User: The target is a Nudix hydrolase domain-containing protein from Mesangiospermae.

Target sequence: MSVLLVWRNCLEDYVSPVSIWHPRAPDGFVSPGCVAVAGYTEPEPDLVHCIAESLVEETQFEDQKVWSAPDSYPWSCHIYQVQSDALHFVGLRQTKEESDWKPKRVRDGPHPQLQSP

Starting binder sequence: LSERERIIRQNYWSLILISLAAGNPDAARRYLRELRARFGPDAEPSDDDDRGVREAIERLRRLQ

Advisor: All structures and binding outcomes here come from computation rather than measurement.

User: With the starting binder as the reference, is its N11Q+Y12V+A22V variant worth synthesizing for tighter binding?

Advisor: No, it is predicted to bind worse. On the binder's first helix, N11 hydrogen-bonds to target H88 and the backbone of target A86. The longer glutamine loses both bonds, and V12 nearly loses touch with target L87. V22 still meets target W67, so the first two mutations are the likelier causes.

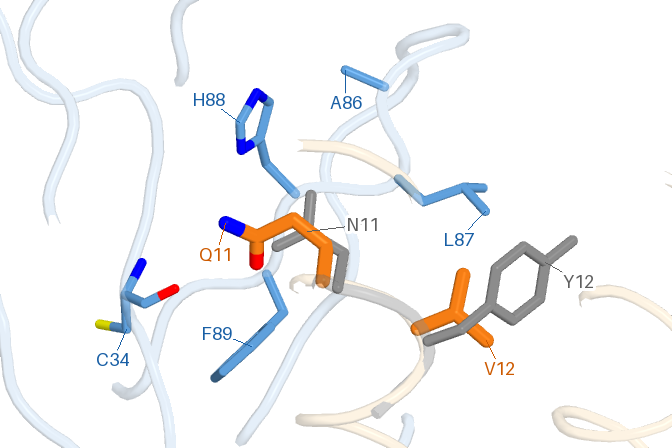
Binder mutations N11Q and Y12V near target A86, L87 and H88, with old side chains gray, new ones orange and target residues blue. These views use one predicted model apiece and draw its polar contacts as dashes; the text counts only contacts that most of the models share.

User: True or false: relative to the reference, I18A+Y31L+G52A would favor binding.

Advisor: False; the prediction is weaker binding. Binder I18 rests against target I20, A36, I79 and F89, a hydrophobic strand surface, whereas alanine reaches only I20. Positions 31 and 52, on the second and third helices, have little target contact either way, so the lost nonpolar bulk at 18 probably matters most.

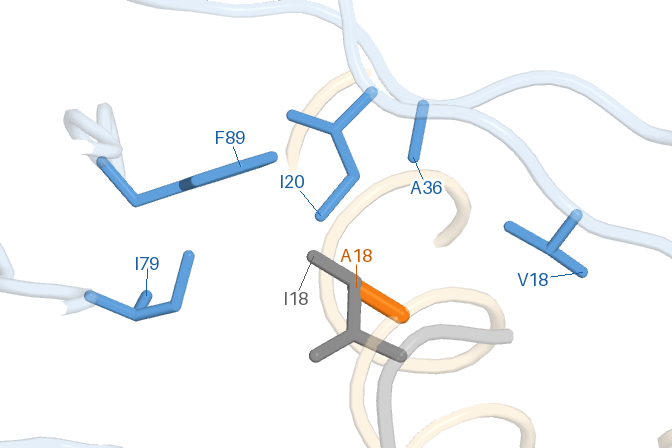
I18A among target I20, A36, I79 and F89.

User: In the model, does Q10L+N11I tighten or loosen the complex?

Advisor: It loosens the modelled complex greatly, and no reliable pose emerges. In the reference, binder Q10 hydrogen-bonds to target H49 and the backbone of target L47. Neither new side chain can form hydrogen bonds, so two neighboring polar anchors disappear together, though their shares of the loss are unknown.

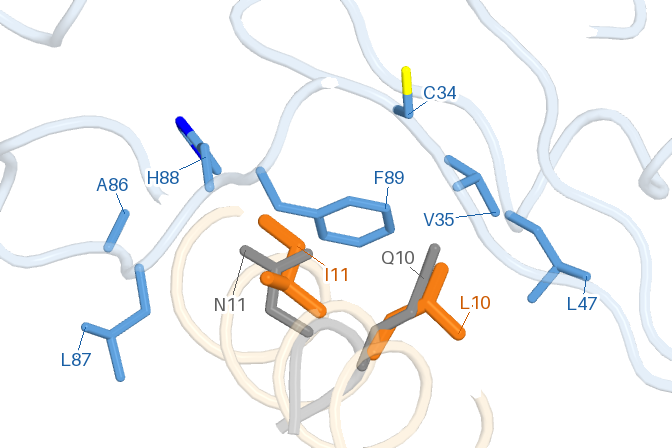
Q10L and N11I near target L47, A86 and H88.

User: Is A22L+Y31E+G52L worth making if I want a tighter binder?

Advisor: No, the model expects weaker binding. L22 adds target W7 to its contact with W67, and L52 reaches target A36. However, binder S14 loses its hydrogen bond to that residue's backbone, and binder I18 leaves target I79. The added bulk may displace the first helix.

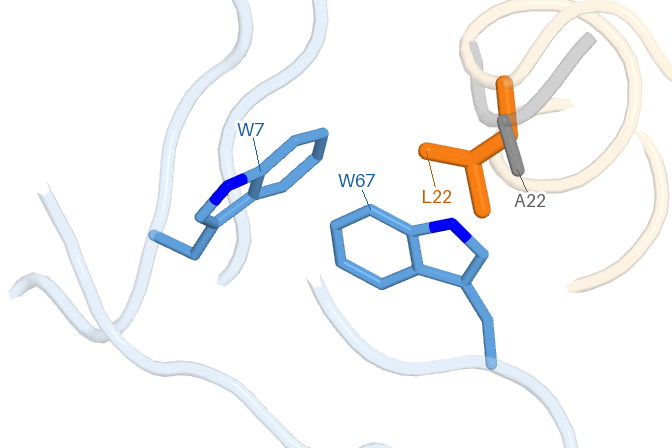
A22L beside target W7 and W67.

User: True or false: I8F+A22F+Y31S would improve on the reference.

Advisor: False; predicted binding falls. F8 meets target A86 just as isoleucine does, F22 reaches target I79 as well as W67, and S31 gives up tyrosine's faint contact with target V66 and Q81. These contacts do not clearly explain the decline.

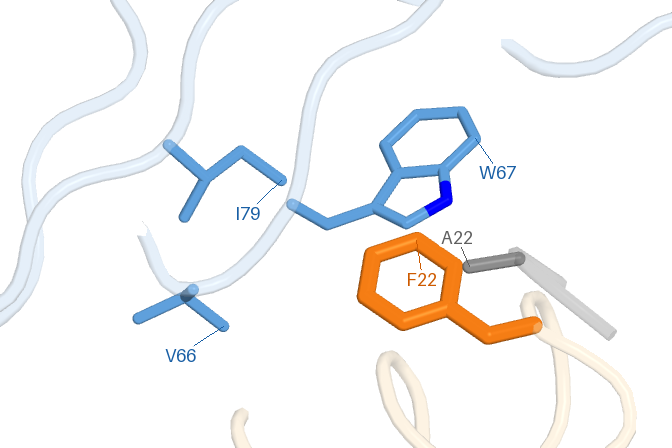
A22F near target V66, W67 and I79.

User: Does N11W+L15F+L17F tighten or loosen the modelled complex?

Advisor: It loosens it. All three rings reach further: W11 adds target Q81 and F89, F15 adds target V66, and F17 adds target A38. But the hydrogen bonds of binder N11 are gone, and broader packing apparently does not make up for them.

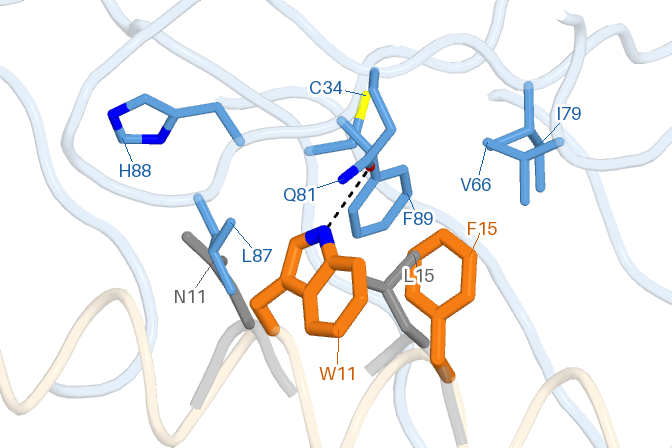
N11W and L15F near target V66, Q81, H88 and F89.

User: Would I7L+Q10I be worth synthesizing for tighter binding?

Advisor: Probably not; predicted binding is about unchanged. Binder position 7 shifts from target H49 to H88, while I10 still leans on target L47 without glutamine's hydrogen bonds. Those bonds therefore look dispensable, which suggests that N11I is the more damaging half of Q10L+N11I.

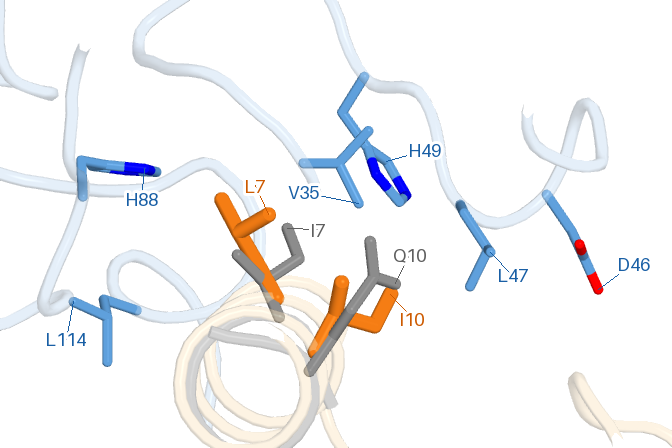
I7L and Q10I near target L47, H49 and H88.

User: True or false: compared with the reference, I18T+A21R would favor binding.

Advisor: False; the model disfavors it. R21 spreads along target N9, V15, S16 and V18 and hydrogen-bonds to the S16 backbone. Meanwhile T18 keeps target I20 and gains W67 but loses A36, I79 and F89. A small polar residue plausibly suits that hydrophobic surface poorly.

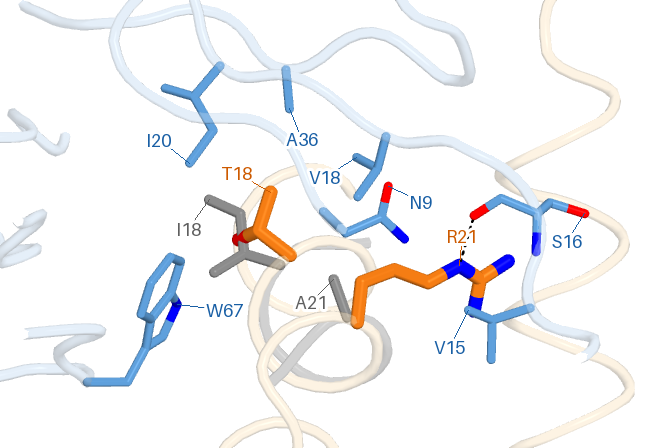
I18T and A21R near target S16, V18, I20 and W67.

User: In the model, is the complex tighter or looser with L15M+L17R?

Advisor: The predicted complex is looser. M15 keeps leucine's contact with target F89 and adds V66, while R17 leaves target V37 for V18. Putting a charge where leucine covers a nonpolar strand residue is the likelier cost.

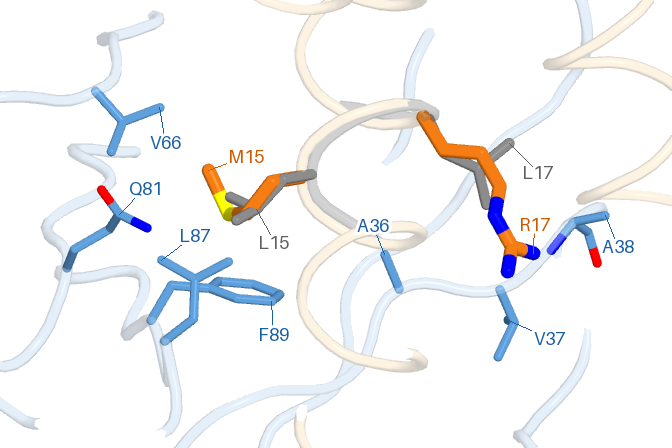
L15M and L17R near target V37, V66 and F89.

User: Is L17R+A21S worth synthesizing if my goal is tighter binding?

Advisor: No, it is expected to bind worse. R17 again abandons target V37, this time for V18 and A38. S21 only grazes the target, whereas alanine sits against its W7 and V18. Both variants carrying R17 decline, which hints that this position prefers a hydrophobic side chain.

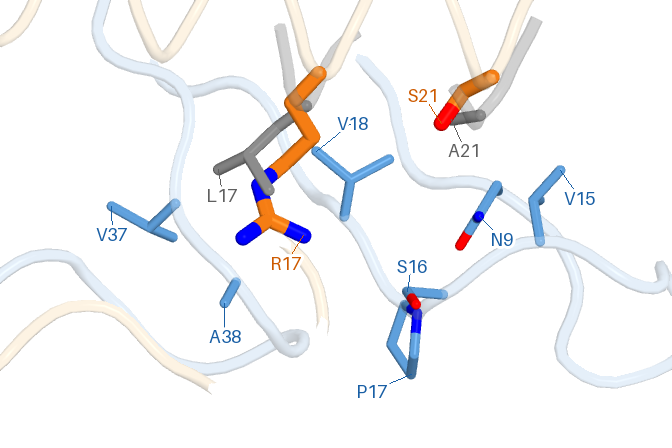
L17R and A21S near target V18, V37 and A38.

User: True or false: I8M+N11M would favor binding over the reference.

Advisor: False; computed binding is weaker. M8 preserves the contact with target A86. M11 lies against target H88 and F89 but lacks asparagine's hydrogen bonds, and binder I18 slips off target I79. Flexible nonpolar packing seems a poor substitute for the amide at 11.

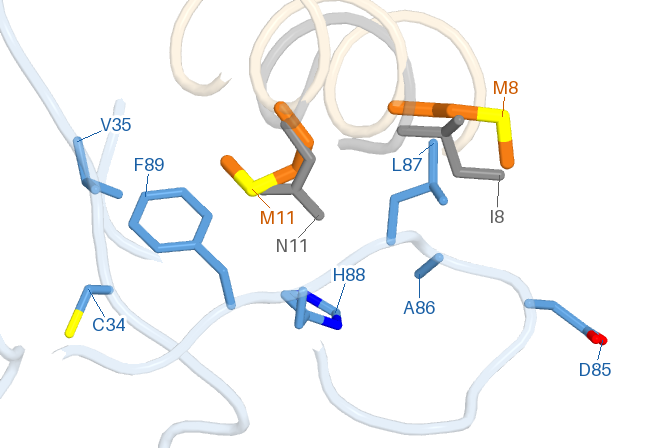
I8M and N11M near target A86, H88 and F89.

User: Does I7R+S19L+D49S tighten or loosen the complex in the model?

Advisor: It tightens the modelled complex and becomes the reference. R7 stays against target H49 and adds a hydrogen bond to the backbone of target D46. L19 covers target V66, where serine has no lasting contact, and binder Y31 now hydrogen-bonds to target Q81. Binder loop position 49 stays off the interface, so the first two mutations are the likelier contributors.

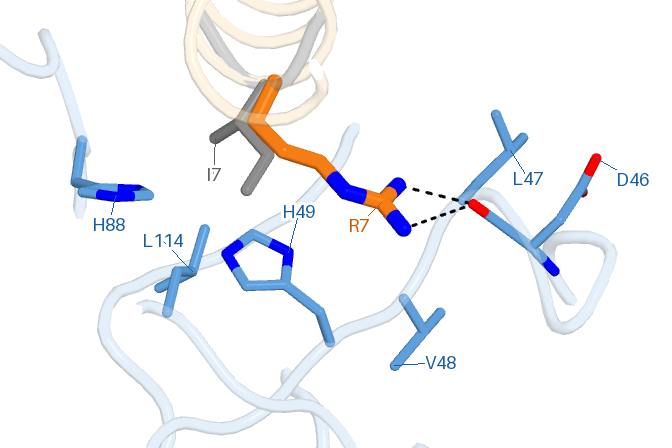
I7R near target D46, L47 and H49.

User: Starting from this reference, is L19S+L20Y+D47S worth making for tighter binding?

Advisor: No, it is predicted to bind far worse. Returning to serine at 19 uncovers target V66, and binder L15 and Y31 both lose target L87. Y20 merely brushes target Y14, and binder loop position 47 has no stable contact before or after. Losing L19 is the most plausible cause.

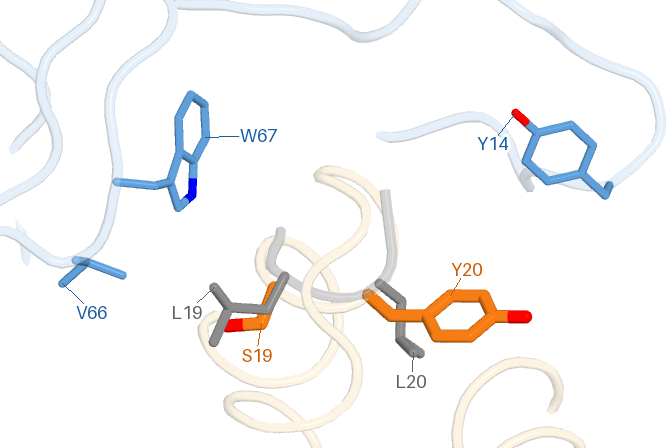
L19S and L20Y near target Y14, V66 and W67.

User: True or false: relative to the reference, L20Y+D50Q would favor binding.

Advisor: True in the model, and this becomes the reference. Two previously unengaged binder positions join in: Y20 meets target V15, and Q50, in a loop, meets target L47. Binder A21 also forms a backbone-to-backbone hydrogen bond with target V15, and binder L19 extends to target W67. Tyrosine's longer reach may help secure the target loop around V15, though D50Q could share the credit.

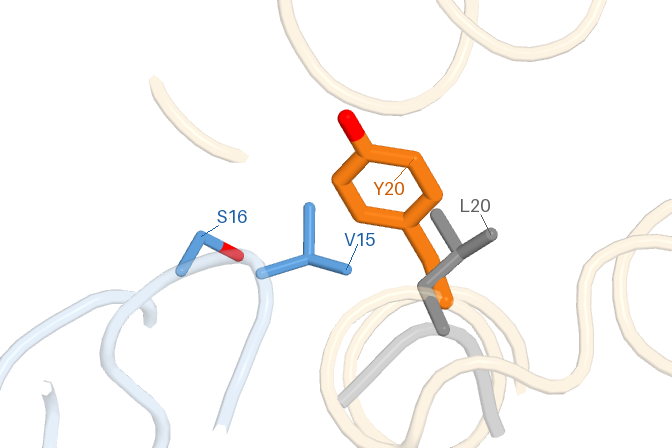
L20Y beside target V15 and S16.

User: In the model, does I8N+N11D+L19T tighten or loosen the complex?

Advisor: Predicted binding loosens sharply. N8 and T19 lose most of their predecessors' hydrophobic contact, with target A86 and with target V66 and W67, respectively. D11 keeps the hydrogen bond to target H88 but loses the one to the A86 backbone, plausibly because aspartate lacks asparagine's donor group. Any of these losses could contribute.

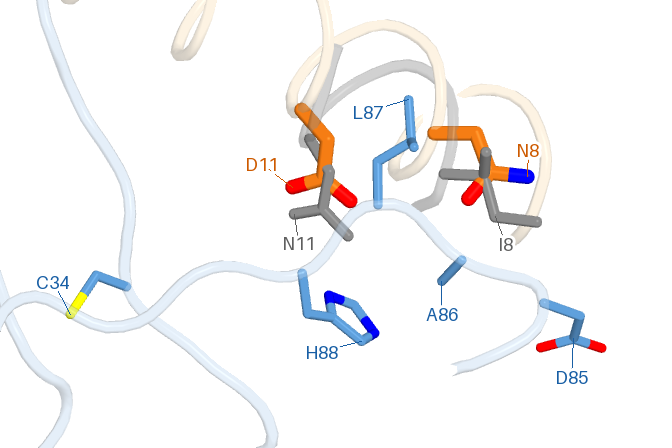
I8N and N11D near target D85, A86 and H88.

User: Is N24E+P25F+D47S worth synthesizing for tighter binding?

Advisor: Yes, the prediction improves, and it becomes the reference. F25, at the start of the binder's second helix, adds an aromatic contact with target V15 that proline lacks. E24 only skims target W67, and S47 stays unengaged, so F25 is the likeliest contributor. With L20Y and D47S both present in improved variants, L19S looks more responsible for the earlier drop.

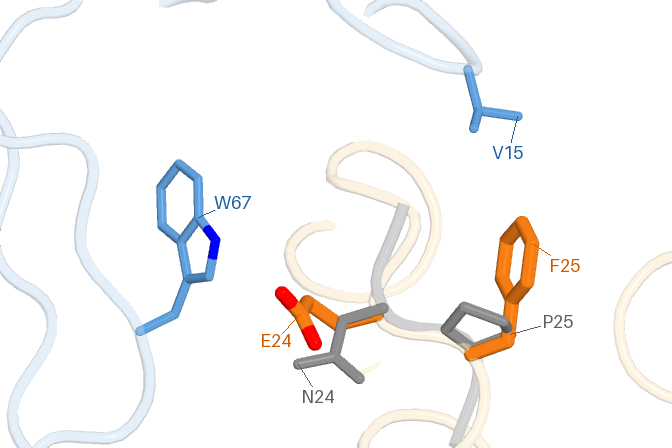
N24E and P25F near target V15 and W67.

User: True or false: I18K+Y31V would favor binding relative to this reference.

Advisor: False; predicted binding is far weaker, with no dependable pose. In the reference, binder I18 nestles among target I20, A36, W67 and F89, where burying lysine's charge would probably be costly. Valine also cannot make binder Y31's hydrogen bond to target Q81.

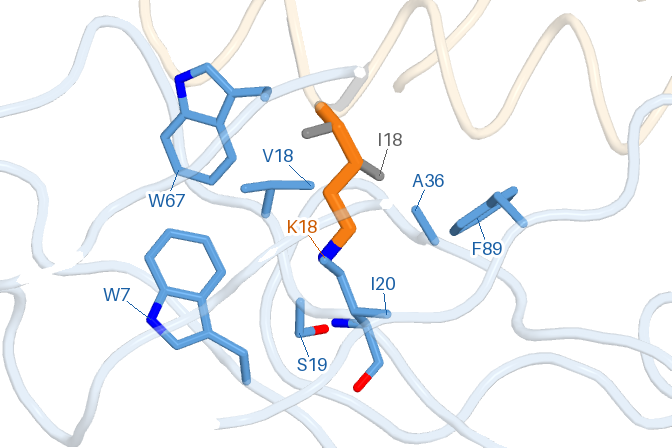
I18K, overlaid on the reference pose, among target I20, A36, W67 and F89.

User: Does N11Y+A21T tighten or loosen the modelled complex?

Advisor: It loosens it. T21 keeps alanine's backbone bond to target V15 and its contact with target V18. Y11 gains target G33 and F89 but forfeits both of asparagine's hydrogen bonds, the likelier source of the decline.

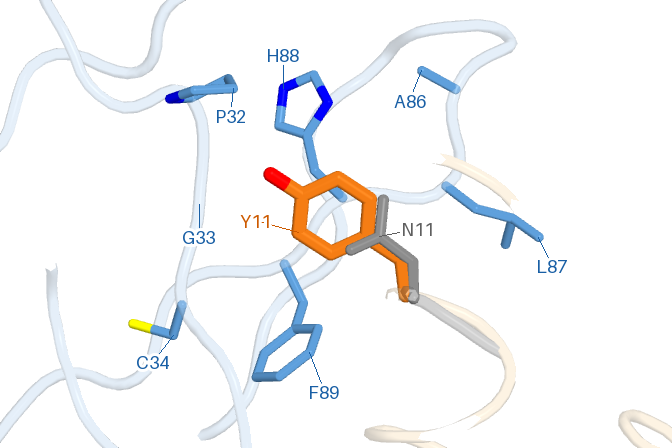
N11Y near target G33, A86, H88 and F89.

User: Which design is best overall?

Advisor: The one combining I7R+S19L+D49S, L20Y+D50Q and N24E+P25F+D47S. It is predicted to bind far better than the starting binder, with a confidently modelled interface.

Its sequence: LSERERRIRQNYWSLILILYAAGEFDAARRYLRELRARFGPDAEPSSDSQRGVREAIERLRRLQ

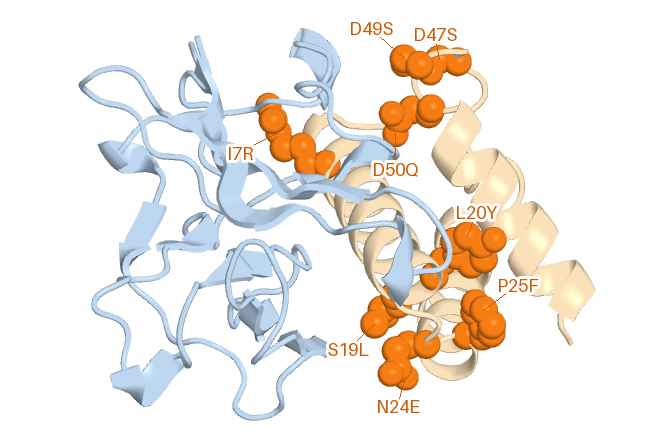
The whole final complex, with the target pale blue, the binder pale orange and side chains that differ from the start as orange spheres.

User: What does this target want from a binder?

Advisor: The predictions favor a first helix with polar anchors beside a hydrophobic face, although mutations always come in groups, so individual roles are inferred. Binder N11 seems to have the length and donor group needed to bond with target A86 and H88; every variant replacing it fares worse. Binder R4 forms a salt bridge with target D85, and binder S14 bonds to the target A36 backbone. Binder position 10 appears more tolerant.

The hydrophobic face favors aliphatic side chains: binder I18 on target I20, A36, W67 and F89, binder L19 on target V66 and W67, binder L17 on target V37, and binder L15 and I8 on target F89 and A86, respectively. At the edges, the model favors binder aromatics Y20 and F25 against target V15, with binder Y31 bonding to target Q81.

The predictions argue against shrinking binder positions 18 or 19, placing charge at 17 or 18, enlarging the alanines at 21 and 22, and trading the hydrogen bonds of N11 for bulk.